Interviewer: This site on a DUF7768 domain-containing protein from Lachnospiraceae mixes greasy helical surface with charged glutamates. How does a nanobody cover the first without leaving the second short of polar partners?

The target sequence is: MQSKLCYICSPYRGDIERNTEYARELTRIALDCGYTPITPHLYLTQVLNEEDQEQREKGMAAGTELLKHCRYIFIGSRYGISEGMLAEIQIALEEGITELAQEKGGLVEVYGGQQA

The starting nanobody is: QVQLVESGGGLVQAGGSLRLSCAASGSTSGINLMGWYRQAPGKQRELVAAIINDNYARYADSVKGRFTISRGNAKNTVYLQMNSLSVEDTAVYYCAANEKSSGGGGGFSGGFKYWGQGTQVTVSS

Folding the sequences together gives this model.
């Protein structure tokens, strides 16, 4: 039985309000396309103090565990690709997690990086 | 313990091409993420292109189809081929690198550990 878990990779830091709304948009797109979205920066960030290094490390470890259990990663690059997003993509490649890209009519699997 | 040195910057006419190089030295065996950032005066530093391992590349939307990142297997070197340059590409370009990932979290970022000093690219109209 194939997992539908899809990690939502998009920025958080910087313009938090804009980035949170974008994360919600990506989450909705994945859900509407039949995936089960996992978007840690919509909820972990609500309960952790990022200025506390121990709490930040716990959040990063929890997010990494969630990512490693996903079959898919959906990368939202509208506002660029942050260093944190690159770290998540690096992990996804190491774990054999399949990238989804938004195309007309839905999400498609991609390989070997960016489809141009 | 990793040092990055950029080269290949300079002055170029709009429509022209440049190739930037970044050489990594020191304890480089664990480096599998390399990339290029740029910063124009008065603007935030932005990712231009990144390559993971030898074959997974990501580009900023503004440079797709014009720029190509590649990695030299024998030299711990990353290249940025920049074609069809315009005035908007004028910036200081920085090489960055990081080691193989050991962890990370959604919404919480890791940073590039190693940075070069930058090389100026100026595109004249």
């Amino acid at each position: 039985m194939q997992s539908k878990l899809c990690y939502i990779c998009s920025p958080y830091r910087g313009d938090i309000e804009r980035n949170t709304e974008y994360a919600r948009e990506l989450t909705r797109i994945a859900l509407d396309c039949g995936y089960t979205p996992i978007t840690p920066h919509l909820y972990l960030t609500q309960v952790l103090n990022e200025e506390d290094q121990e709490q930040r490390e716990k959040g990063m470890a929890a997010g990494t565990e969630l990512l490693k259990h996903c079959r898919y990663i959906f990368i939202g690059s509208r506002y660029g690709i942050s260093e944190g997003m690159l770290a998540e993509i690096q992990i996804a490649l190491e774990e054999g997690i399949t990238e989804l890209a938004q195309e007309k009519g839905g999400l498609v699997e991609v390989y070997g990086g960016q489809q141009a | 313990q990793v040092q990055l040195v950029e080269s290949g910057g300079g002055l170029v006419q709009a429509g022209g091409s440049l190739r930037l190089s970044c050489a990594a030295s020191g304890s480089t065996s664990g480096i599998n993420l390399m990339g290029w950032y740029r910063q124009a005066p008065g603007k935030q530093r932005e990712l231009v292109a990144a390559i993971i391992n030898d074959n997974y590349a990501r580009y900023a939307d503004s440079v797709k189809g014009r720029f190509t990142i590649s990695r030299g297997n024998a030299k711990n070197t990353v290249y940025l081929q920049m074609n069809s340059l315009s005035v908007e590409d004028t910036a200081v370009y920085y090489c960055a690198a990081n080691e193989k990932s050991s962890g990370g979290g959604g919404g919480f970022s890791g940073g590039f550990k190693y940075w070069g000093q930058g090389t100026q690219v100026t595109v004249s109209s």

Designer: Every structure and binding outcome here is a computed prediction, with nothing measured. Numbering runs sequentially along each chain, without an antibody scheme. At the start, the binder's CDR2 lies against target L86, I89, Q90 and L93, while its glycine-rich CDR3 reaches target E83, G84 and E94.

Interviewer: What does G105→E do in the binder's CDR3?

Designer: G105 has no lasting contact with the target. Predicted affinity is essentially unchanged, so the start remains the running best. The glutamate finds no partner either, which probably explains the indifference.

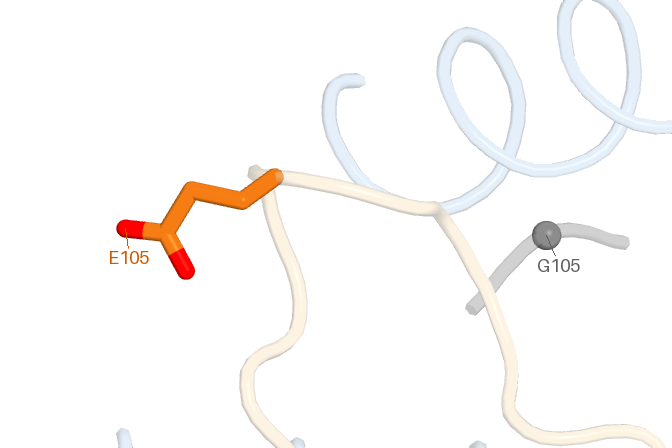
G105→E, with the old binder laid onto the new pose and no target residue near enough to draw; close-ups show old side chains in gray, new ones in orange and target residues in blue. Dashes in these pictures mark polar contacts in a single prediction; the discussion ignores those that don't recur across predictions.

Interviewer: And A50→M/S101→N?

Designer: A50 in CDR2 rests against target L86, and S101 in CDR3 has a backbone hydrogen bond to target E94. The mutant scores below the running best. It has no reliable pose, so contacts cannot explain the loss, though methionine may crowd a space that fits alanine.

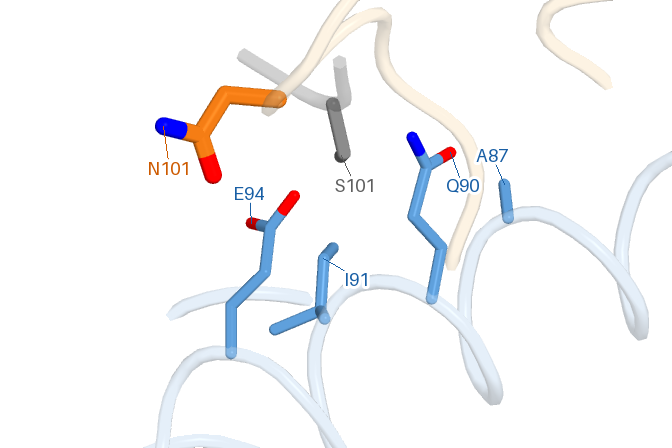
The S101→N part of the pair, with target A87, Q90, I91 and E94.

Interviewer: What about S101→N alone?

Designer: This replaces the same serine, with its backbone bond to target E94. Predicted affinity increases, making this the running best. The asparagine only grazes target Q90, I91 and E94, but binder F108 now meets target R56 and binder S109 meets target E83, so the benefit may come from the loop resettling. It also points to A50→M as the harmful half of the previous pair.

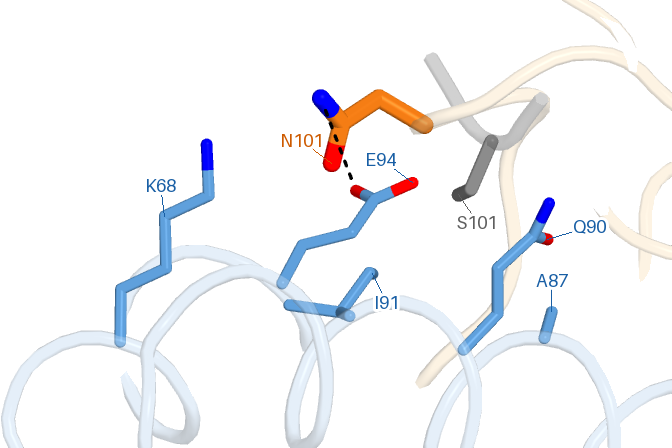
S101→N, with target K68, A87, Q90, I91 and E94.

Interviewer: How does G103→L/G110→Y fare?

Designer: Both CDR3 glycines brush target M60, and G103 also brushes target A87. The modelled interaction gets stronger, and both substitutions are carried forward. L103 sits against target A61, and Y110 against target E57 and M60. Larger side chains plausibly cover helical surface that glycine leaves bare, though neither can be credited alone.

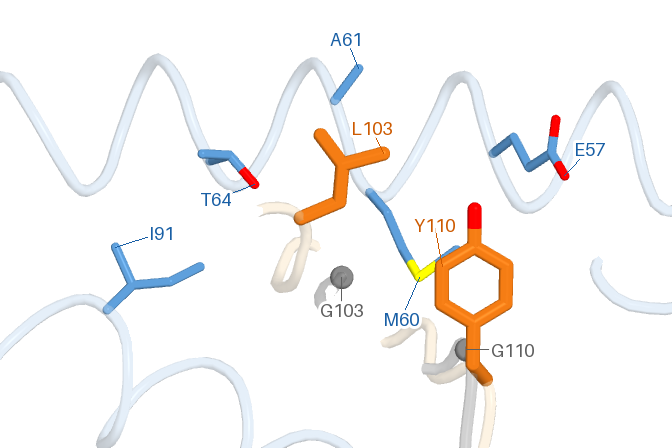
G103→L/G110→Y, with target E57, M60, A61, T64 and I91.

Interviewer: What happens with R58→K/E99→R?

Designer: Binder R58, in CDR2, lies on target I75 and forms a salt bridge with target E99. The binder's own E99, in CDR3, has a backbone hydrogen bond to target Q90. The pair is predicted to destabilize the complex severely. K58 keeps the bridge and touches target I81, but R99 has no steady partner. The pose shifts, and CDR3 loses contacts with target Y7, L44 and T64. The charge reversal may unsettle the loop, but its effect is not isolated.

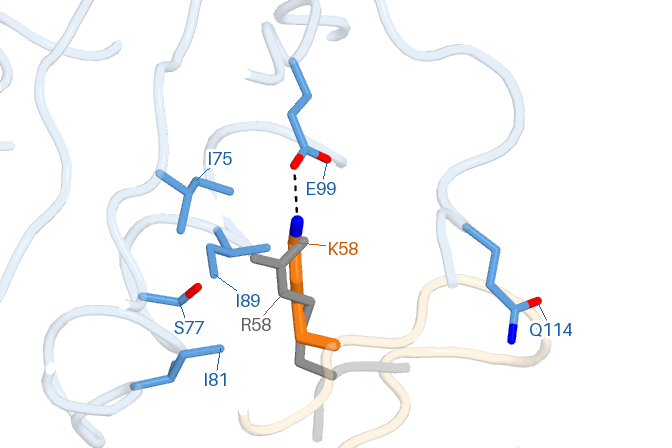
R58→K, with target I75, I81 and E99.

Interviewer: And Y56→M/G104→F?

Designer: Y56 in CDR2 covers target I89, L93 and G113 and hydrogen-bonds to target E99. G104 in CDR3 bonds through its backbone to target T64. Predicted affinity decreases sharply, and no dependable pose emerges. Methionine lacks tyrosine's hydroxyl, and phenylalanine may not fit where the backbone approaches so closely; either could be responsible.

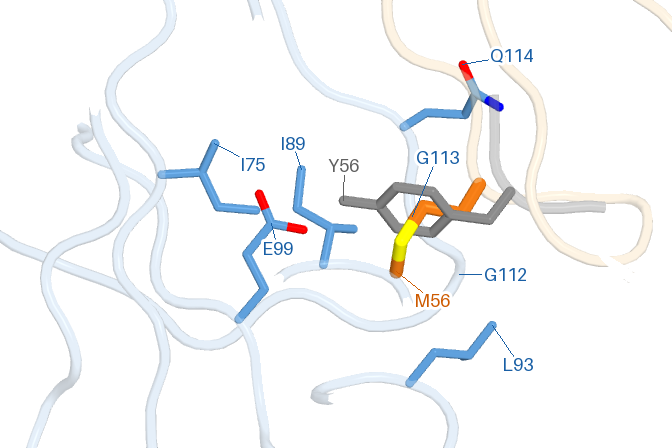
Y56→M, with target I89, L93, E99 and G113.

Interviewer: What about R58→V?

Designer: The arginine supplies that contact with target I75 and the bridge to target E99. The substitution is predicted to be harmful. Valine touches target I81, and binder Y37 and D61 gain hydrogen bonds to target E83 and S77, respectively. However, binder L33 leaves target Q90, and binder L103 leaves target A61. Losing the charge pair is a likely cost.

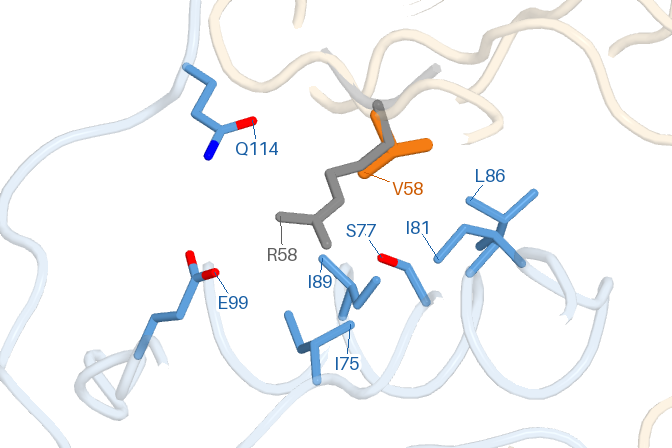
R58→V, with target I75, S77, I81 and E99.

Interviewer: What does S102→G do?

Designer: S102 in CDR3 only skims target T64 and I91. The modelled interaction gets weaker. Glycine skims the same residues, while binder A57 gains a backbone bond with target Q114 and binder L33 loses target Q90. The local contacts do not explain the decline.

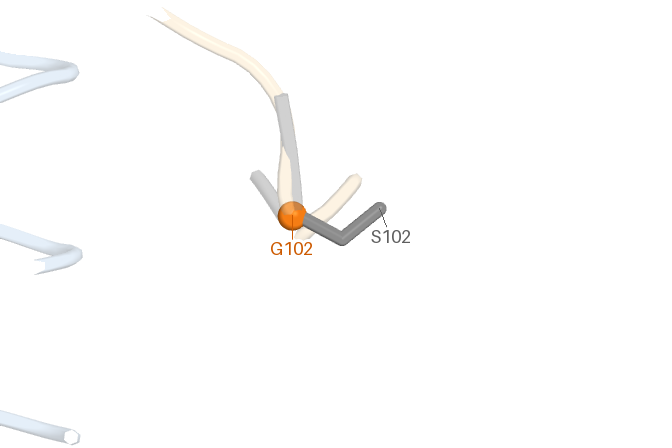
S102→G, with no target residue near enough to draw.

Interviewer: And I52→N/L103→V?

Designer: I52 in CDR2 nestles against target I89, Q90 and L93, and L103 against target A61. This mutant scores far below the running best, without a trustworthy pose. A polar amide probably suits that largely greasy patch poorly, and valine has less reach than leucine, but their effects cannot be separated.

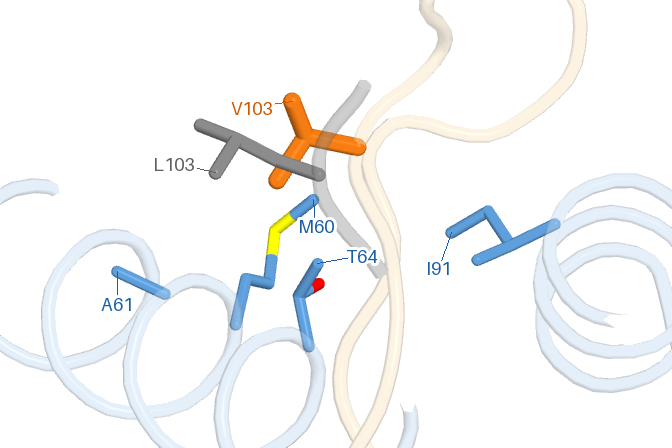
L103→V, with target M60, A61, T64 and I91.

Interviewer: How does G104→S compare?

Designer: The glycine's backbone hydrogen-bonds to target T64. Predicted affinity decreases. Serine holds no steady contact, and neighbouring binder L103 comes off target A61. Even a small side chain seems to disturb this close approach.

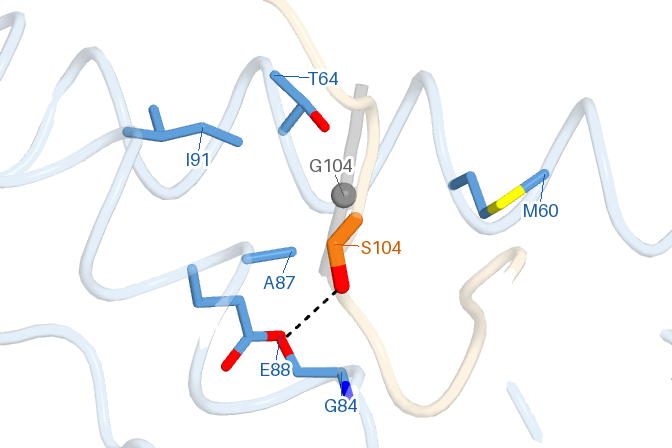
G104→S, with target M60, T64, A87 and E88.

Interviewer: And next door, G105→A?

Designer: In the running best, G105 lightly touches target Y7, G59, M60, G63 and E88. Alanine is predicted to destabilize the complex. It presses on target G63 and T64, but binder G104 loses its bonding to target T64, and binder L103 loses target A61. The methyl group probably displaces the loop. Glutamate may be harmless in the starting design because this position is not engaged there.

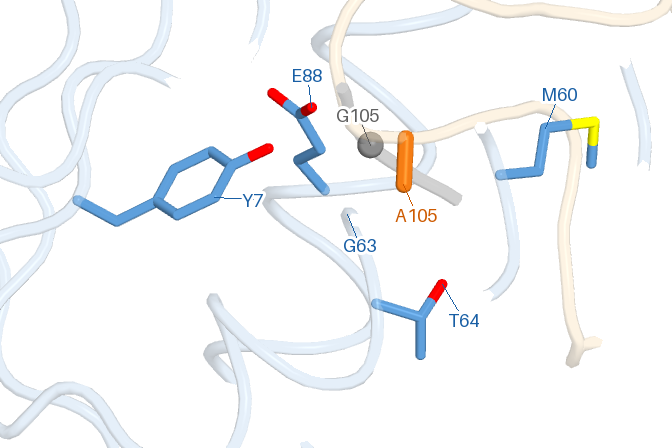
G105→A, with target Y7, M60, G63, T64 and E88.

Interviewer: What comes of N101→G/G111→K?

Designer: Both sit in CDR3, where N101 grazes target A87, Q90 and I91, and G111 grazes target E83. The pair is predicted to stabilize the complex and joins the running best. G101 makes a backbone hydrogen bond to target E94, while K111 still only grazes target E83. Binder L33, Y37 and N98 gain contacts with target L86, E83 and Q90, respectively, although some loop contacts with target Y7, E50 and T64 go. The loop may be reseating, and neither substitution earns sole credit.

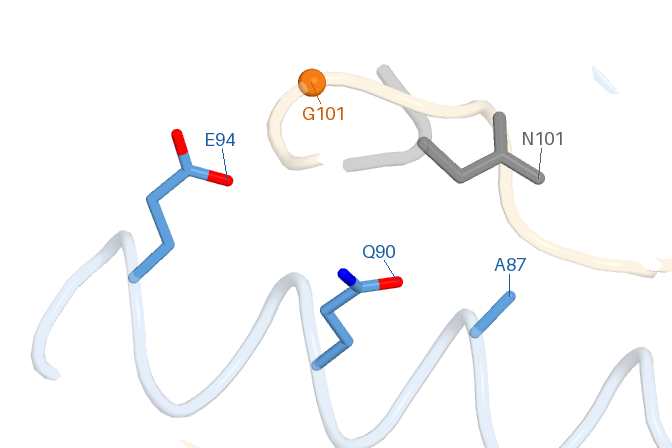
N101→G, with target A87, Q90 and E94.

Interviewer: What about G106→K/F108→Y?

Designer: In CDR3, G106 has a backbone hydrogen bond to target E88, and F108 sits among target L44, T45, L48, R56, G59 and M60. The modelled interaction gets much weaker. K106 has no stable contact, Y108 keeps only target M60, and binder L33 and Y37 lose their packing. Lysine may not fit, or the added hydroxyl may be costly to bury in a mostly nonpolar pocket.

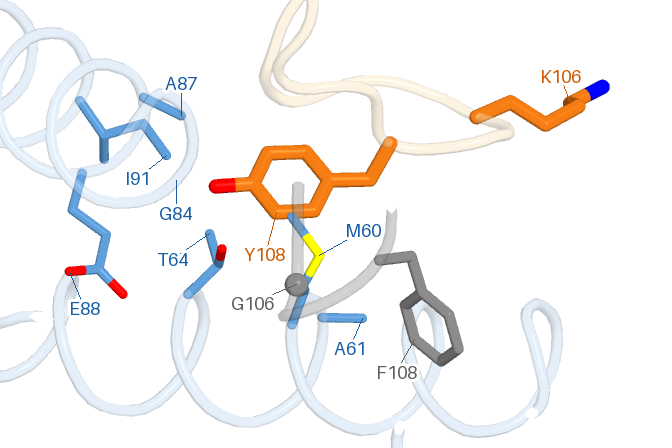
G106→K/F108→Y, with the old binder laid onto the new pose near target M60, T64, A87 and E88.

Interviewer: And I52→V/K100→Y?

Designer: I52 contacts target I89, Q90 and L93, whereas K100 in CDR3 just brushes target Q90 and E94. The pair is predicted to be very harmful, with no reliable pose to explain why. Trimming the isoleucine may loosen its packing, but the tyrosine could also contribute.

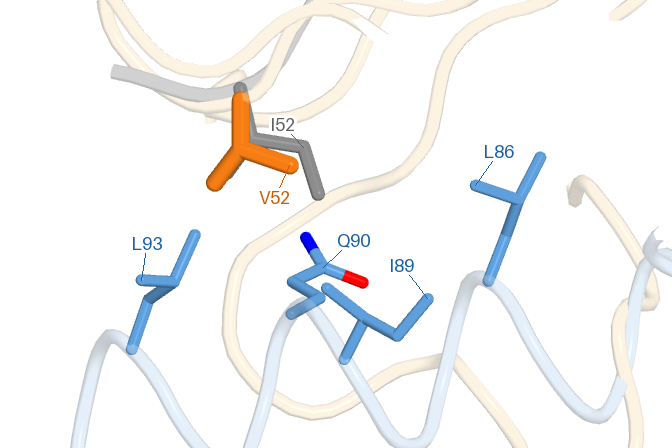
I52→V, with the mutant laid onto the earlier pose beside target L86, I89, Q90 and L93.

Interviewer: How does G101→N/G107→M do?

Designer: These CDR3 glycines make backbone hydrogen bonds to target E94 and R13, respectively. Predicted affinity decreases steeply. N101 has no lasting contact, and although M107 reaches target P40 and H41, other loop contacts with target T64, G84 and Q90 disappear. Since an earlier running best accommodates N101, methionine is the likelier cause, though the surrounding sequence differs.

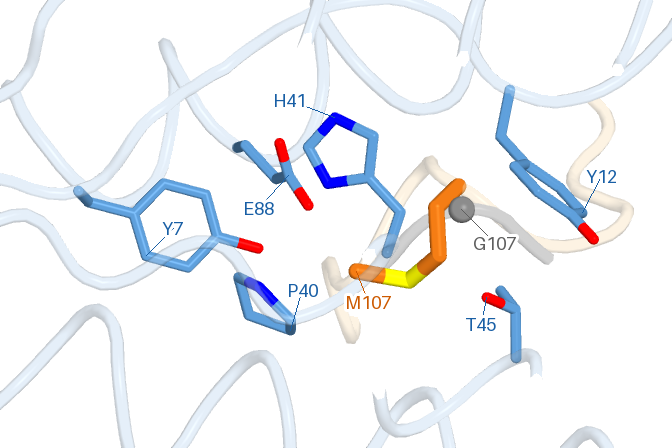
G107→M, with target Y12, P40, H41 and T45.

Interviewer: And G101→S/G106→K?

Designer: The glycines bond through the backbone to target E94 and E88, respectively. The mutant scores far below the running best. Neither replacement holds a steady contact, and the pose shifts: binder K111 settles against target E83, but binder L33, Y37 and N98 lose contacts. Both mutants containing K106 fare badly, which casts suspicion on it without isolating it.

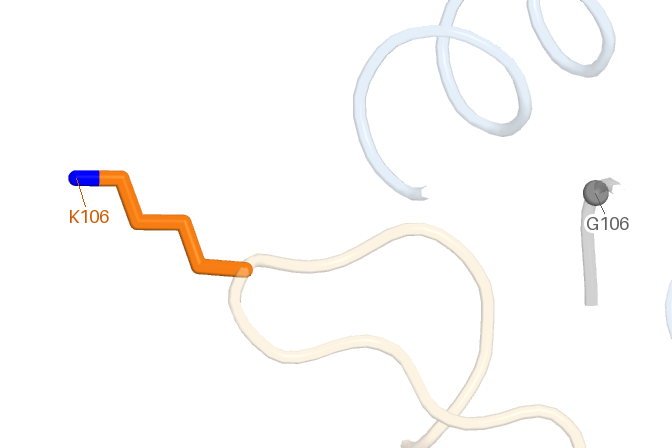
G106→K, with the old binder laid onto the new pose and no target residue near enough to draw.

Interviewer: What does G104→E/F112→Y do?

Designer: G104 has its backbone bond to target T64. F112, also in CDR3, lies against target E83 and L86, with a backbone bond to the former. The pair is predicted to destabilize the complex greatly, and no credible pose results. The serine mutant suggests that position 104 has little room, though the new hydroxyl at 112 may also matter.

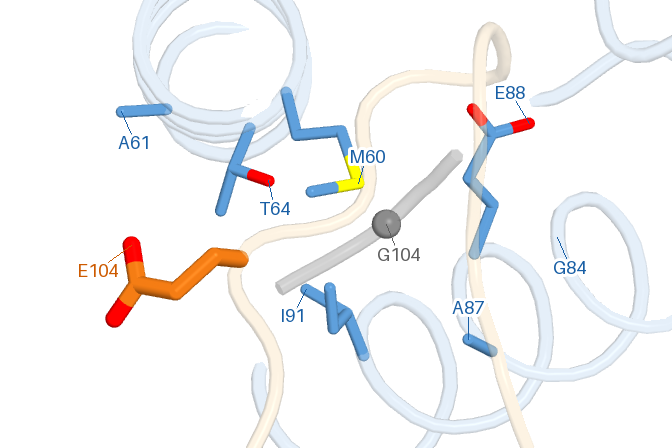
G104→E, with the mutant laid onto the earlier pose near target M60, T64, A87 and E88.

Interviewer: Which design is best overall?

Designer: It carries S101→G/G103→L/G110→Y/G111→K relative to the start, and its predicted affinity is far higher.

Its sequence is: QVQLVESGGGLVQAGGSLRLSCAASGSTSGINLMGWYRQAPGKQRELVAAIINDNYARYADSVKGRFTISRGNAKNTVYLQMNSLSVEDTAVYYCAANEKGSLGGGGFSYKFKYWGQGTQVTVSS

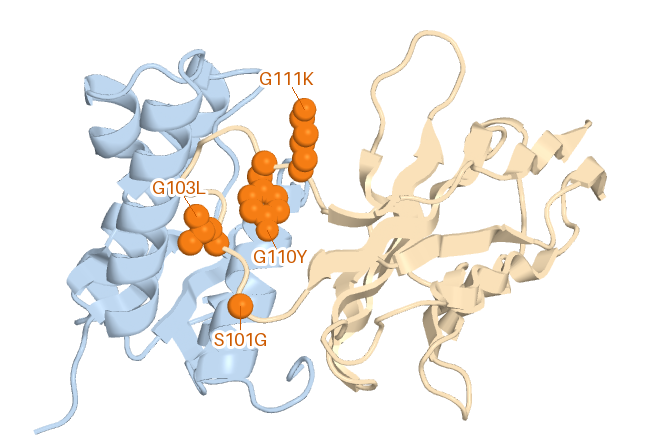
The whole final complex, with the target pale blue, the binder pale orange and side chains that differ from the start as orange spheres.

Interviewer: So what does this target want from a binder?

Designer: In CDR2, the predictions favor a small A50 against target L86, hydrophobic I52 and aromatic Y56 over target I89 and L93, and a positive R58 paired with target E99. In CDR3, they favor L103 and Y110 together around target M60, F108 in the pocket by target L44 and L48, and F112 against target E83 and L86. Several of these preferences rest only on paired substitutions.

They also favor keeping binder S102, pairing G101 with K111, and leaving positions 104 to 107 as glycine, so that backbone hydrogen bonds can reach target R13, T64, G84 and E88. They argue against adding side chains to that seated stretch, crowding binder position 50, or removing the salt bridge at binder position 58.